Substitutions in a minibinder against a ChsH2 C-terminal OB-fold domain-containing protein

The target was a ChsH2 C-terminal OB-fold domain-containing protein from Chloroflexota, possibly represented here by a single domain.

Target sequence: MTIKKIVSVDPSRFKLNEVNPDEFKLIGYTCNECDIFIFGPATNCQKCTNADVTPVDFSGDATLHSYTLIKVAPAGWIGATPYILAEAELSEGPHVLAEIIGVDFDDLSVGIPLKIAYVIHDSDKVATAVYKWQVSK

Starting minibinder sequence: RRLVFTLYGPDGEIFEAEIPADDLDEDDPEEVKEYFKEYIKYKIFYYHPGYYKDLDFSKYTIKYRFKN

The predicted pose of the binder on its target:
Amino acid sequence: MTIKKIVSVDPSRFKLNEVNPDEFKLIGYTCNECDIFIFGPATNCQKCTNADVTPVDFSGDATLHSYTLIKVAPAGWIGATPYILAEAELSEGPHVLAEIIGVDFDDLSVGIPLKIAYVIHDSDKVATAVYKWQVSK
Amino acid sequence: RRLVFTLYGPDGEIFEAEIPADDLDEDDPEEVKEYFKEYIKYKIFYYHPGYYKDLDFSKYTIKYRFKN
């Protein structure tokens, strides 16, 4: 088995395991003062401004909060159309926007369970892992 | 309660969305349209920084319905 170097599209939000690419996490922080969770990079709590924040790995489980089928992409979009953008609410609280894949638009409903996955984009010298939502089994 | 809406541009349908609508007054269509414009701004800003400044909503049509 030959494994190309896989890099995260955004290491501050999406952590990969270099040894086992099946082990990946959305990441962020929890505030030690008010116990909220923050998706992605933080030096201070976004709610109370306290700097006492601790890194955390998120479960990757979420529920569908909103979704949009984009039929006419804005200028500069080079991907396929149509595509579905999903706003998911992590079980920990924060909202995470990403494309949802593997499901028809007409089969979506707000509130359905989701889990995080990724797809590999572009395989020149480097493979980029881009996190995406999937409907949970 | 959900809001299902479709945005139409000069050349046809651009997108279709379903979003939560728990705090909207369904008898106030201007409030509904402003809520939906804010949703477009949030989506466009997140994925397409800068695209938002070029939108002229006066050239677009919004159709919507509420859904349980």

All structures and binding effects were computed rather than measured, and may be mistaken.

The first candidate, carrying Glu13Pro, was predicted to outperform the starting design in binding the target. In the loop before the binder's second strand, Glu13 had formed a salt bridge with target Lys71, which proline only touched. Binder Glu16 gained contact with target Leu69 and Lys71, while binder Ile14 lost its backbone hydrogen bond to target Val72. Proline restricts the backbone, so a stiffer loop may have outweighed these losses. This candidate became the current lead.

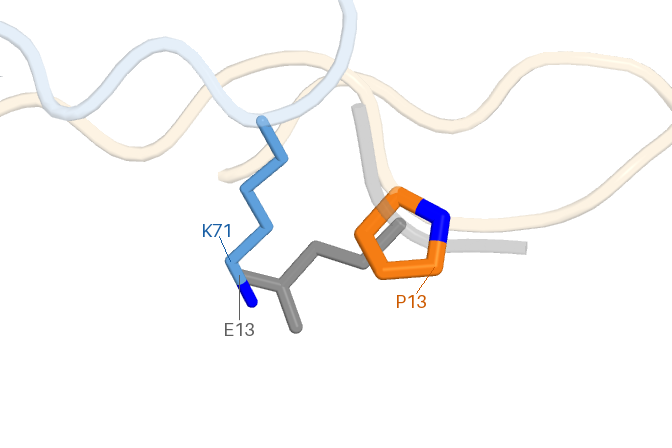
Glu13Pro beside target Lys71, with the old side chain in gray, the new one in orange and target residues in blue. Each close-up shows one of several predicted models, with close polar atoms joined by dashes; a bond that most other predictions lack is treated as absent in the text.

After Tyr51Leu, the binder was expected to lose affinity relative to the current lead. The loop residue Tyr51 had rested against target Pro74 and hydrogen bonded to the backbone of target Val72. Leucine kept the proline contact but had no hydroxyl for the bond, which may explain the decline. Binder Glu16 also lost contact with target Leu69. Tyr51 was retained.

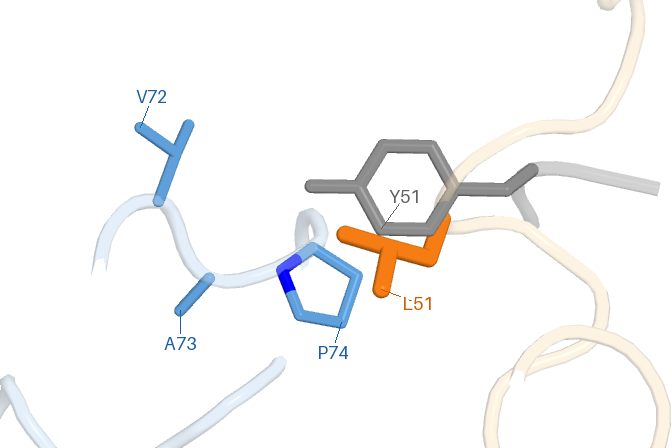
Tyr51Leu with target Val72, Ala73 and Pro74.

With Phe15Met and Ala17His, both in the second strand, computed binding came out far stronger than for the current lead. Methionine lay against target Thr68 and Ile70, as phenylalanine had. Alanine had merely touched target Thr68, whereas histidine also hydrogen bonded to it and to the backbone of target Tyr67, putting its polar ring to use. Elsewhere, new hydrogen bonds joined binder Ile14, Asp23 and Tyr39 to target Val72, His65 and Glu87, respectively, although binder Glu16 lost its salt bridge to target Lys71 and its side-chain contact with Leu69. The gain could not be divided between the substitutions, and both were carried forward.

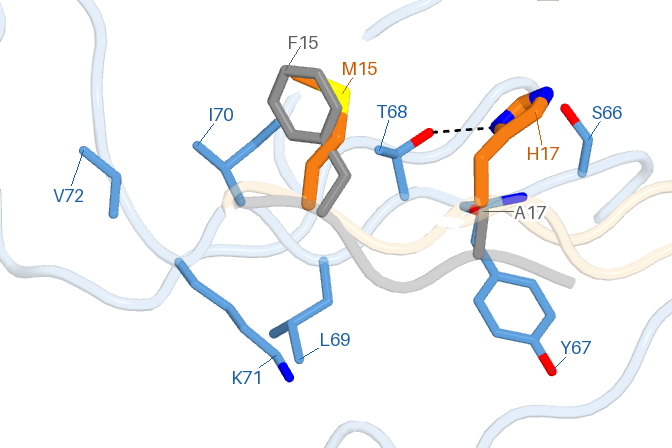
Phe15Met and Ala17His along target residues Ser66 to Val72.

The candidate carrying the reversion Met15Phe was predicted to fall far short of the current lead. Both side chains touched target Thr68 and Ile70, so the contacts did not explain the drop. Flexible methionine may have fitted more easily than a rigid ring among these particular neighbors, and it was kept.

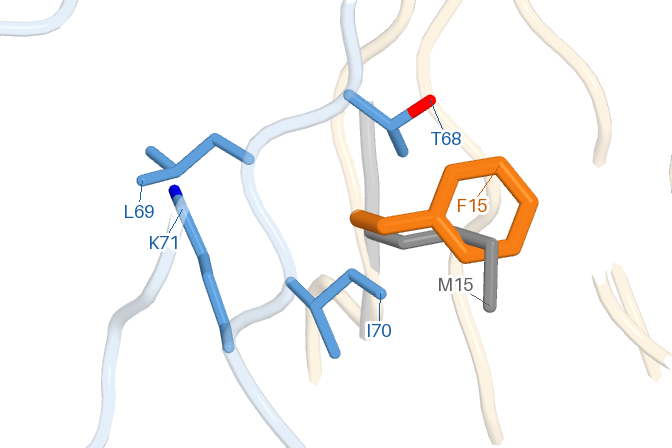
Met15Phe with target Thr68, Leu69, Ile70 and Lys71.

After Met15Lys and Ile44His, the model indicated a large loss in affinity. Met15 had covered target Thr68 and Ile70, and Ile44, in the binder's helix, had also met Thr68. Neither replacement held a steady contact, and the binder adopted a different pose. This patch probably disfavored the more polar side chains, although their effects were not separated. Neither was adopted.

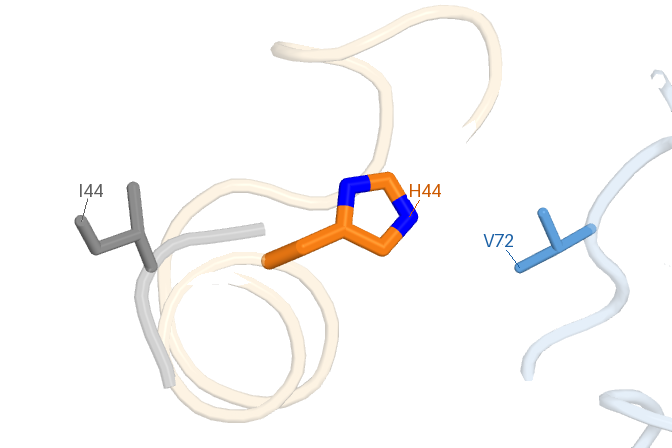
Ile44His near target Val72, with the old binder laid onto the new pose.

With His17Tyr and Tyr51Phe, predicted binding came out far weaker than for the current lead. His17 had hydrogen bonded to target Tyr67 and Thr68, and Tyr51 had rested against target Pro74 and Ala75. The new binder could not be placed reliably on the target, so no replacement contacts could be described or either substitution singled out. The pair was discarded.

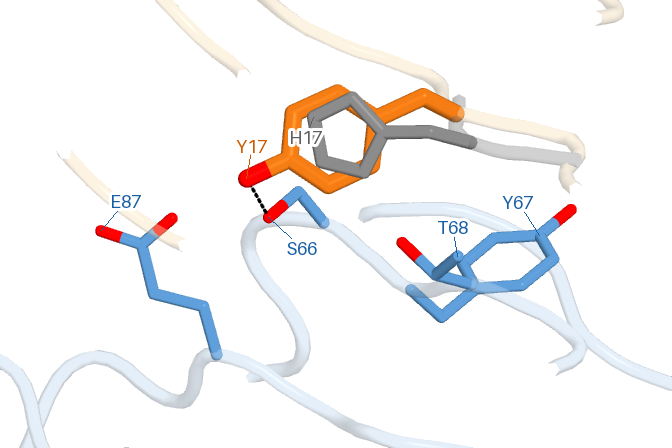
His17Tyr with target Ser66, Tyr67, Thr68 and Glu87.

The candidate carrying Pro13Arg and Glu16Tyr was predicted to underperform the current lead. Where proline had touched target Lys71, arginine brought a like charge close to it, and binder Ile14 lost its backbone bond to target Val72. Tyr16 preserved the glutamate's backbone bond to target Leu69 and its contact with Phe105. Repulsion was a plausible but unisolated cause, and neither substitution was kept.

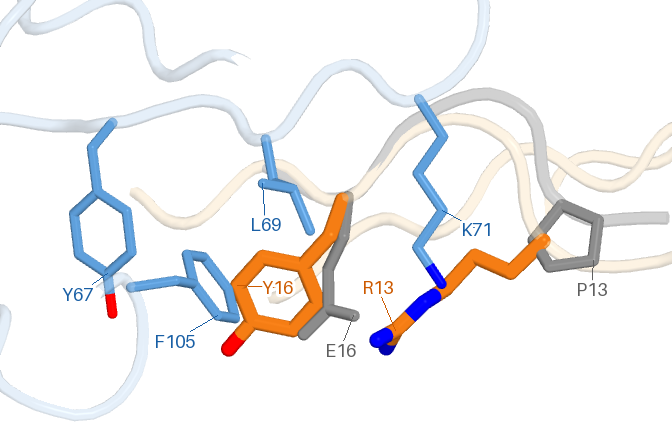
Glu16Tyr and Pro13Arg with target Tyr67, Leu69, Lys71 and Phe105.

After Phe45Leu, the binder was expected to remain roughly level in affinity with the current lead. Phe45 had reached from the helix to target Pro74, whereas the smaller leucine made no lasting contact with the target. That interaction therefore appeared to contribute little. The lead was unchanged.

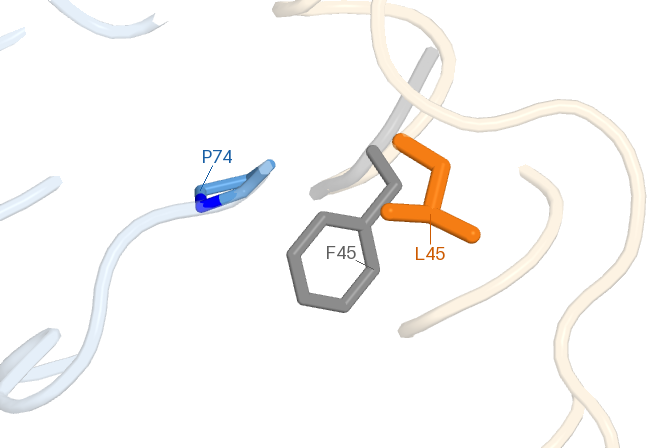
Phe45Leu beside target Pro74.

With His17Tyr alone, computed binding came out far weaker than for the current lead, and again no reliable pose emerged. This substitution was thus enough to unsettle the modelled complex without Tyr51Phe. The larger tyrosine probably could not reproduce histidine's hydrogen bonds to target Thr68 and the Tyr67 backbone in the space available. His17 stayed.

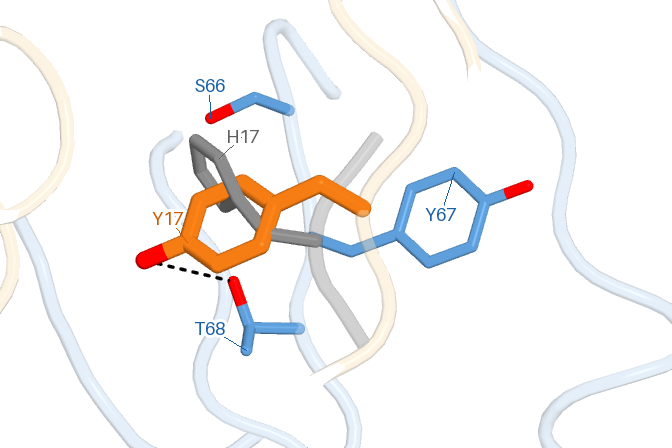
His17Tyr with target Ser66, Tyr67 and Thr68.

The candidate carrying Glu18Val was predicted to bind the target better than the current lead. In the second strand, valine kept the backbone pairing and side-chain contact with target Tyr67, giving up the glutamate's additional hydrogen bond to that residue. No new contact accounted for the gain, but a nonpolar, beta-branched side chain may have suited both the strand and the adjacent aromatic ring. This candidate became the current lead.

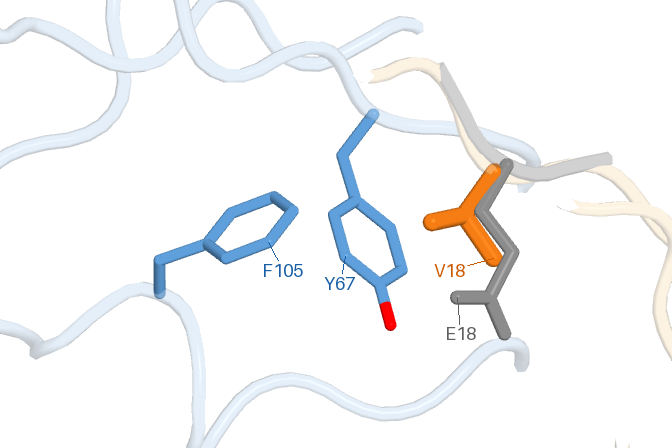
Glu18Val with target Tyr67 and Phe105.

After Arg2Lys and Ile44Trp, the model indicated a loss in affinity relative to the current lead. Lysine in the first strand touched target Val110 as arginine had, and tryptophan in the helix met target Thr68 and Leu85 as isoleucine had. The unchanged partners left the result unexplained, although the bulky indole may have crowded the interface. Both substitutions were dropped.

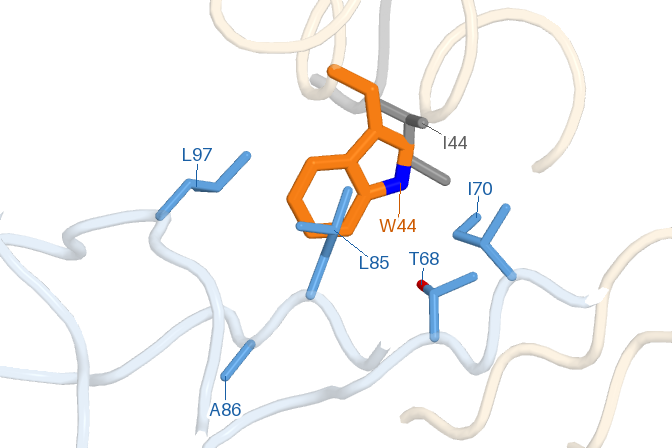
Ile44Trp with target Thr68, Ile70, Leu85, Ala86 and Leu97.

With Met15Phe and His17Ala, predicted binding came out far weaker than for the current lead. Phenylalanine still met target Thr68 and Ile70, but alanine only touched Thr68, forfeiting histidine's hydrogen bonds. Binder Asp23 lost its bond to target His65, and binder Tyr39 switched from target Glu87 to Ser66. This reversal supported the joint value of Met15 and His17, which were retained.

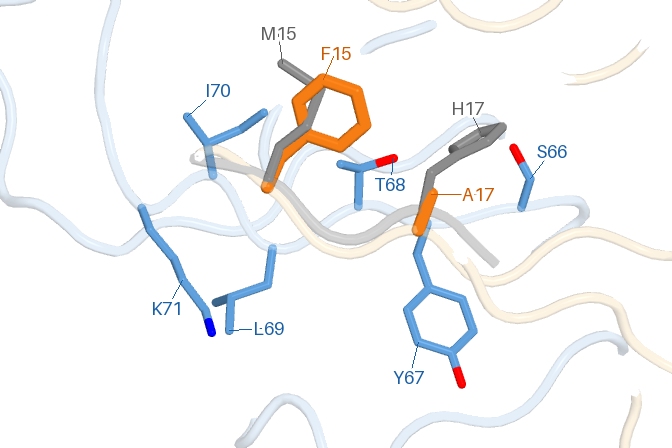
Met15Phe and His17Ala along target residues Ser66 to Lys71.

The candidate carrying Pro20Val was predicted to underperform the current lead. At the end of the second strand, proline had touched target His65 and Val110, whereas valine reached only Val110, and binder Asp23 lost its hydrogen bond to His65. New bonds from binder Arg2 to target Ser109 and from binder Tyr39 to target Ser66 apparently did not compensate. Proline, which may have held this segment against His65, was kept.

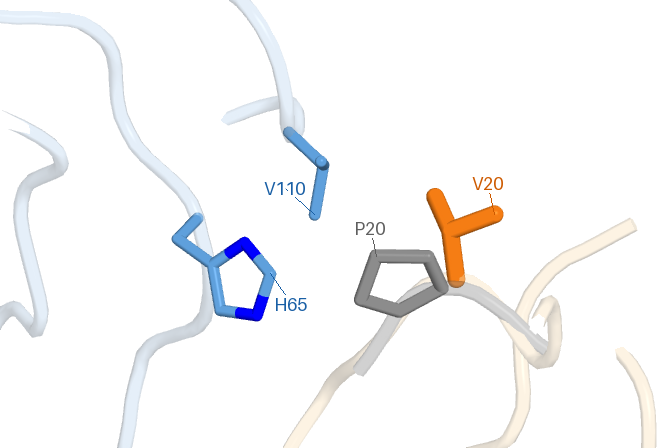
Pro20Val with target His65 and Val110.

After Met15Phe and Glu16Ile, the binder was expected to show near parity in affinity with the current lead. Phenylalanine touched target Ile70 but no longer Thr68, and binder Ile14 lost its backbone bond to target Val72. Isoleucine preserved the backbone bond to target Leu69 and the Phe105 contact, and added side-chain contact with Leu69. The cost of Phe15 thus seemed to depend on its surroundings, perhaps being offset here by this nonpolar contact. The lead was unchanged.

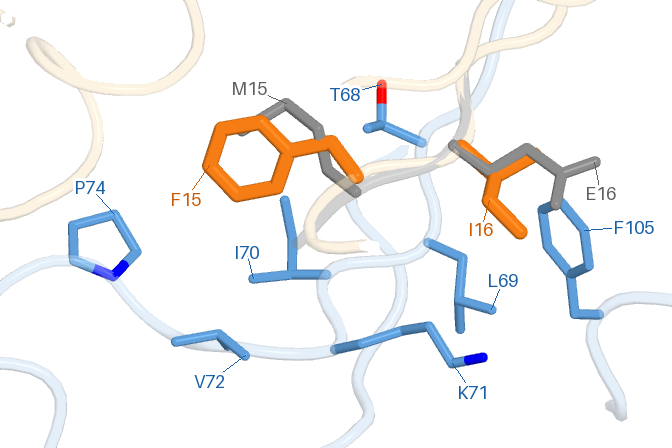
Glu16Ile and Met15Phe with target Thr68 to Val72, Pro74 and Phe105.

With Ile14Val, computed binding came out about equal to that of the current lead. Both residues formed backbone hydrogen bonds with target Lys71 and Val72 and lay against Val72. This strand position appeared to act mainly through its backbone, making the extra carbon dispensable. Ile14 remained.

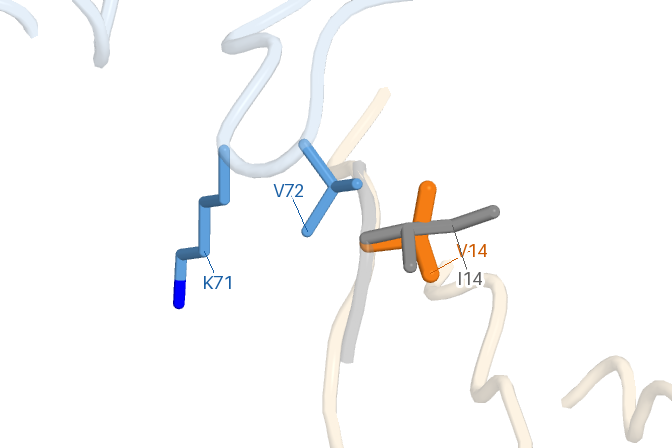
Ile14Val with target Lys71 and Val72.

The candidate carrying Val18Ile and Tyr51His was predicted to roughly match the current lead. Isoleucine maintained valine's interactions with target Tyr67 and also reached target Phe105, while histidine lost tyrosine's contacts with target Pro74 and Ala75. A gain and a loss may have cancelled, or both may have been minor. Neither substitution was carried forward.

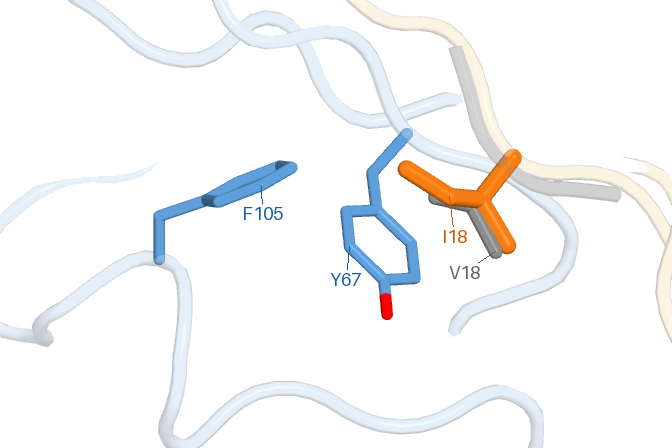
Val18Ile with target Tyr67 and Phe105.

After Glu16Ile alone, predicted affinity remained about level with the current lead. Isoleucine again added side-chain contact with target Leu69 while keeping the backbone bond to it and the contact with Phe105. The extra nonpolar contact brought no evident benefit beside Met15, so any compensation for Phe15 was probably specific to that combination. Glu16 stayed.

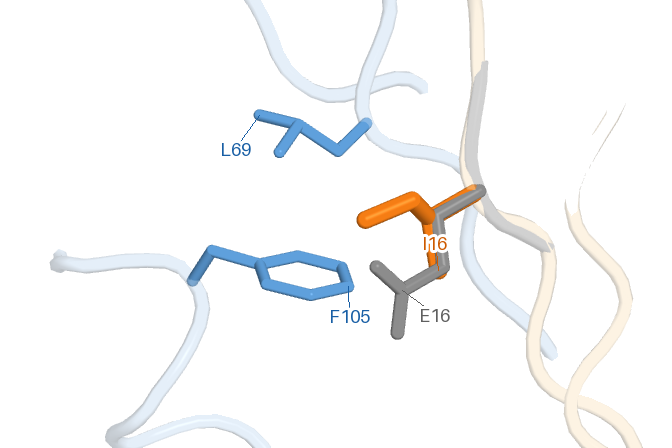
Glu16Ile with target Leu69 and Phe105.

With Val18Glu and Tyr39Phe, modelled binding came out far weaker than for the current lead. Glutamate regained its hydrogen bond to target Tyr67, but had already been less favored than valine. In the helix, phenylalanine lacked the hydroxyl that had bonded to target Glu87 and only grazed Ser66, Thr68 and Glu87. Binder Ile44 also lost contact with target Thr68. Both substitutions may have contributed, and neither was kept.

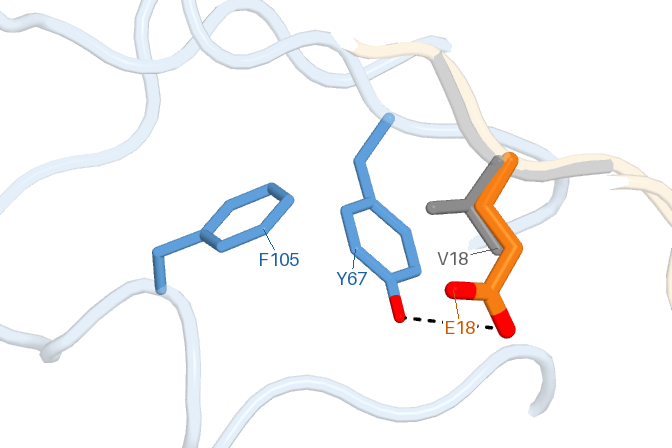
Val18Glu with target Tyr67 and Phe105.

The candidate carrying Tyr47Met was predicted to bind less well than the current lead. From the helix, tyrosine had covered target Leu85, Leu97 and Ala98 and hydrogen bonded to the Glu99 backbone, whereas methionine reached only Leu97. Binder Tyr39 also shifted from target Glu87 to Thr68, with which binder Ile44 lost contact. The site appeared to favor a broad ring with a polar tip, and Tyr47 was retained.

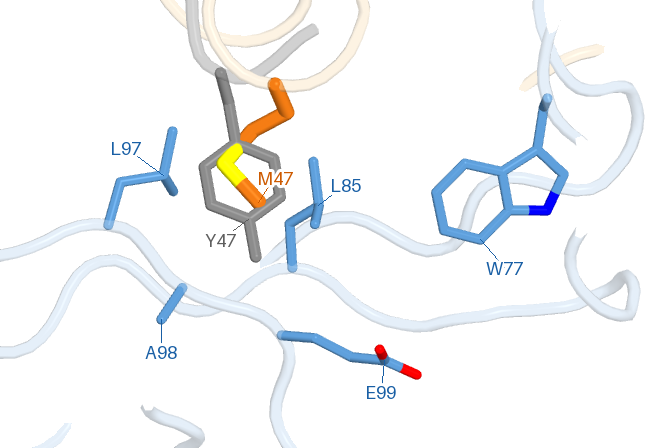
Tyr47Met with target Trp77, Leu85, Leu97, Ala98 and Glu99.

The best design overall combined Glu13Pro, Phe15Met, Ala17His and Glu18Val. It was predicted to bind far better than the starting design, with a confidently modelled interface.

Final minibinder sequence: RRLVFTLYGPDGPIMEHVIPADDLDEDDPEEVKEYFKEYIKYKIFYYHPGYYKDLDFSKYTIKYRFKN

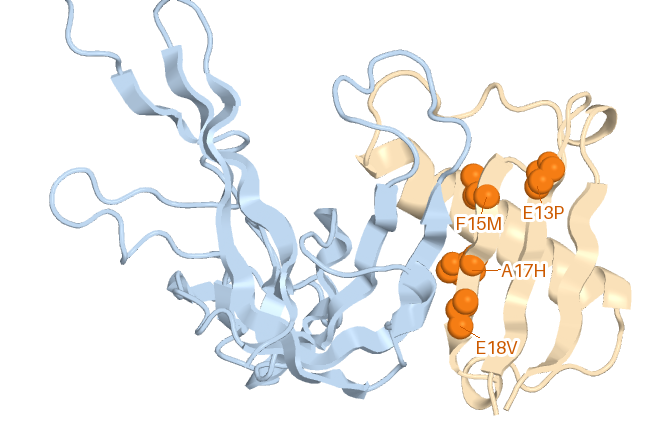
The final complex, with the target in pale blue, the binder in pale orange and side chains that differ from the start as orange spheres.

Overall, the predictions favored a binder strand paired through residues 14, 16 and 18 with the target backbone from Tyr67 to Val72. Along it, they favored methionine at 15 against target Thr68 and Ile70, a hydrogen-bonding histidine at 17, and a branched nonpolar residue at 18 beside target Tyr67. Prolines were preferred at 13 and 20, near target Lys71 and His65, while positions 14 and 16 tolerated some variation. Beyond the strand, the favored design used Tyr39 and Lys43 to engage target Glu87, Ile44 against target Thr68 and Leu85, Tyr47 across target Leu85, Leu97 and Ala98, and His48 and Tyr51 around target Pro74. The predictions argued against tyrosine at 17, glutamate at 18, valine at 20, methionine at 47, leucine at 51 and, in most settings, phenylalanine at 15. Less certainly, because these were tested only in pairs, they disfavored positive charge at 13 or 15, alanine at 17, polar or bulky residues at 44, and loss of the Tyr39 hydroxyl.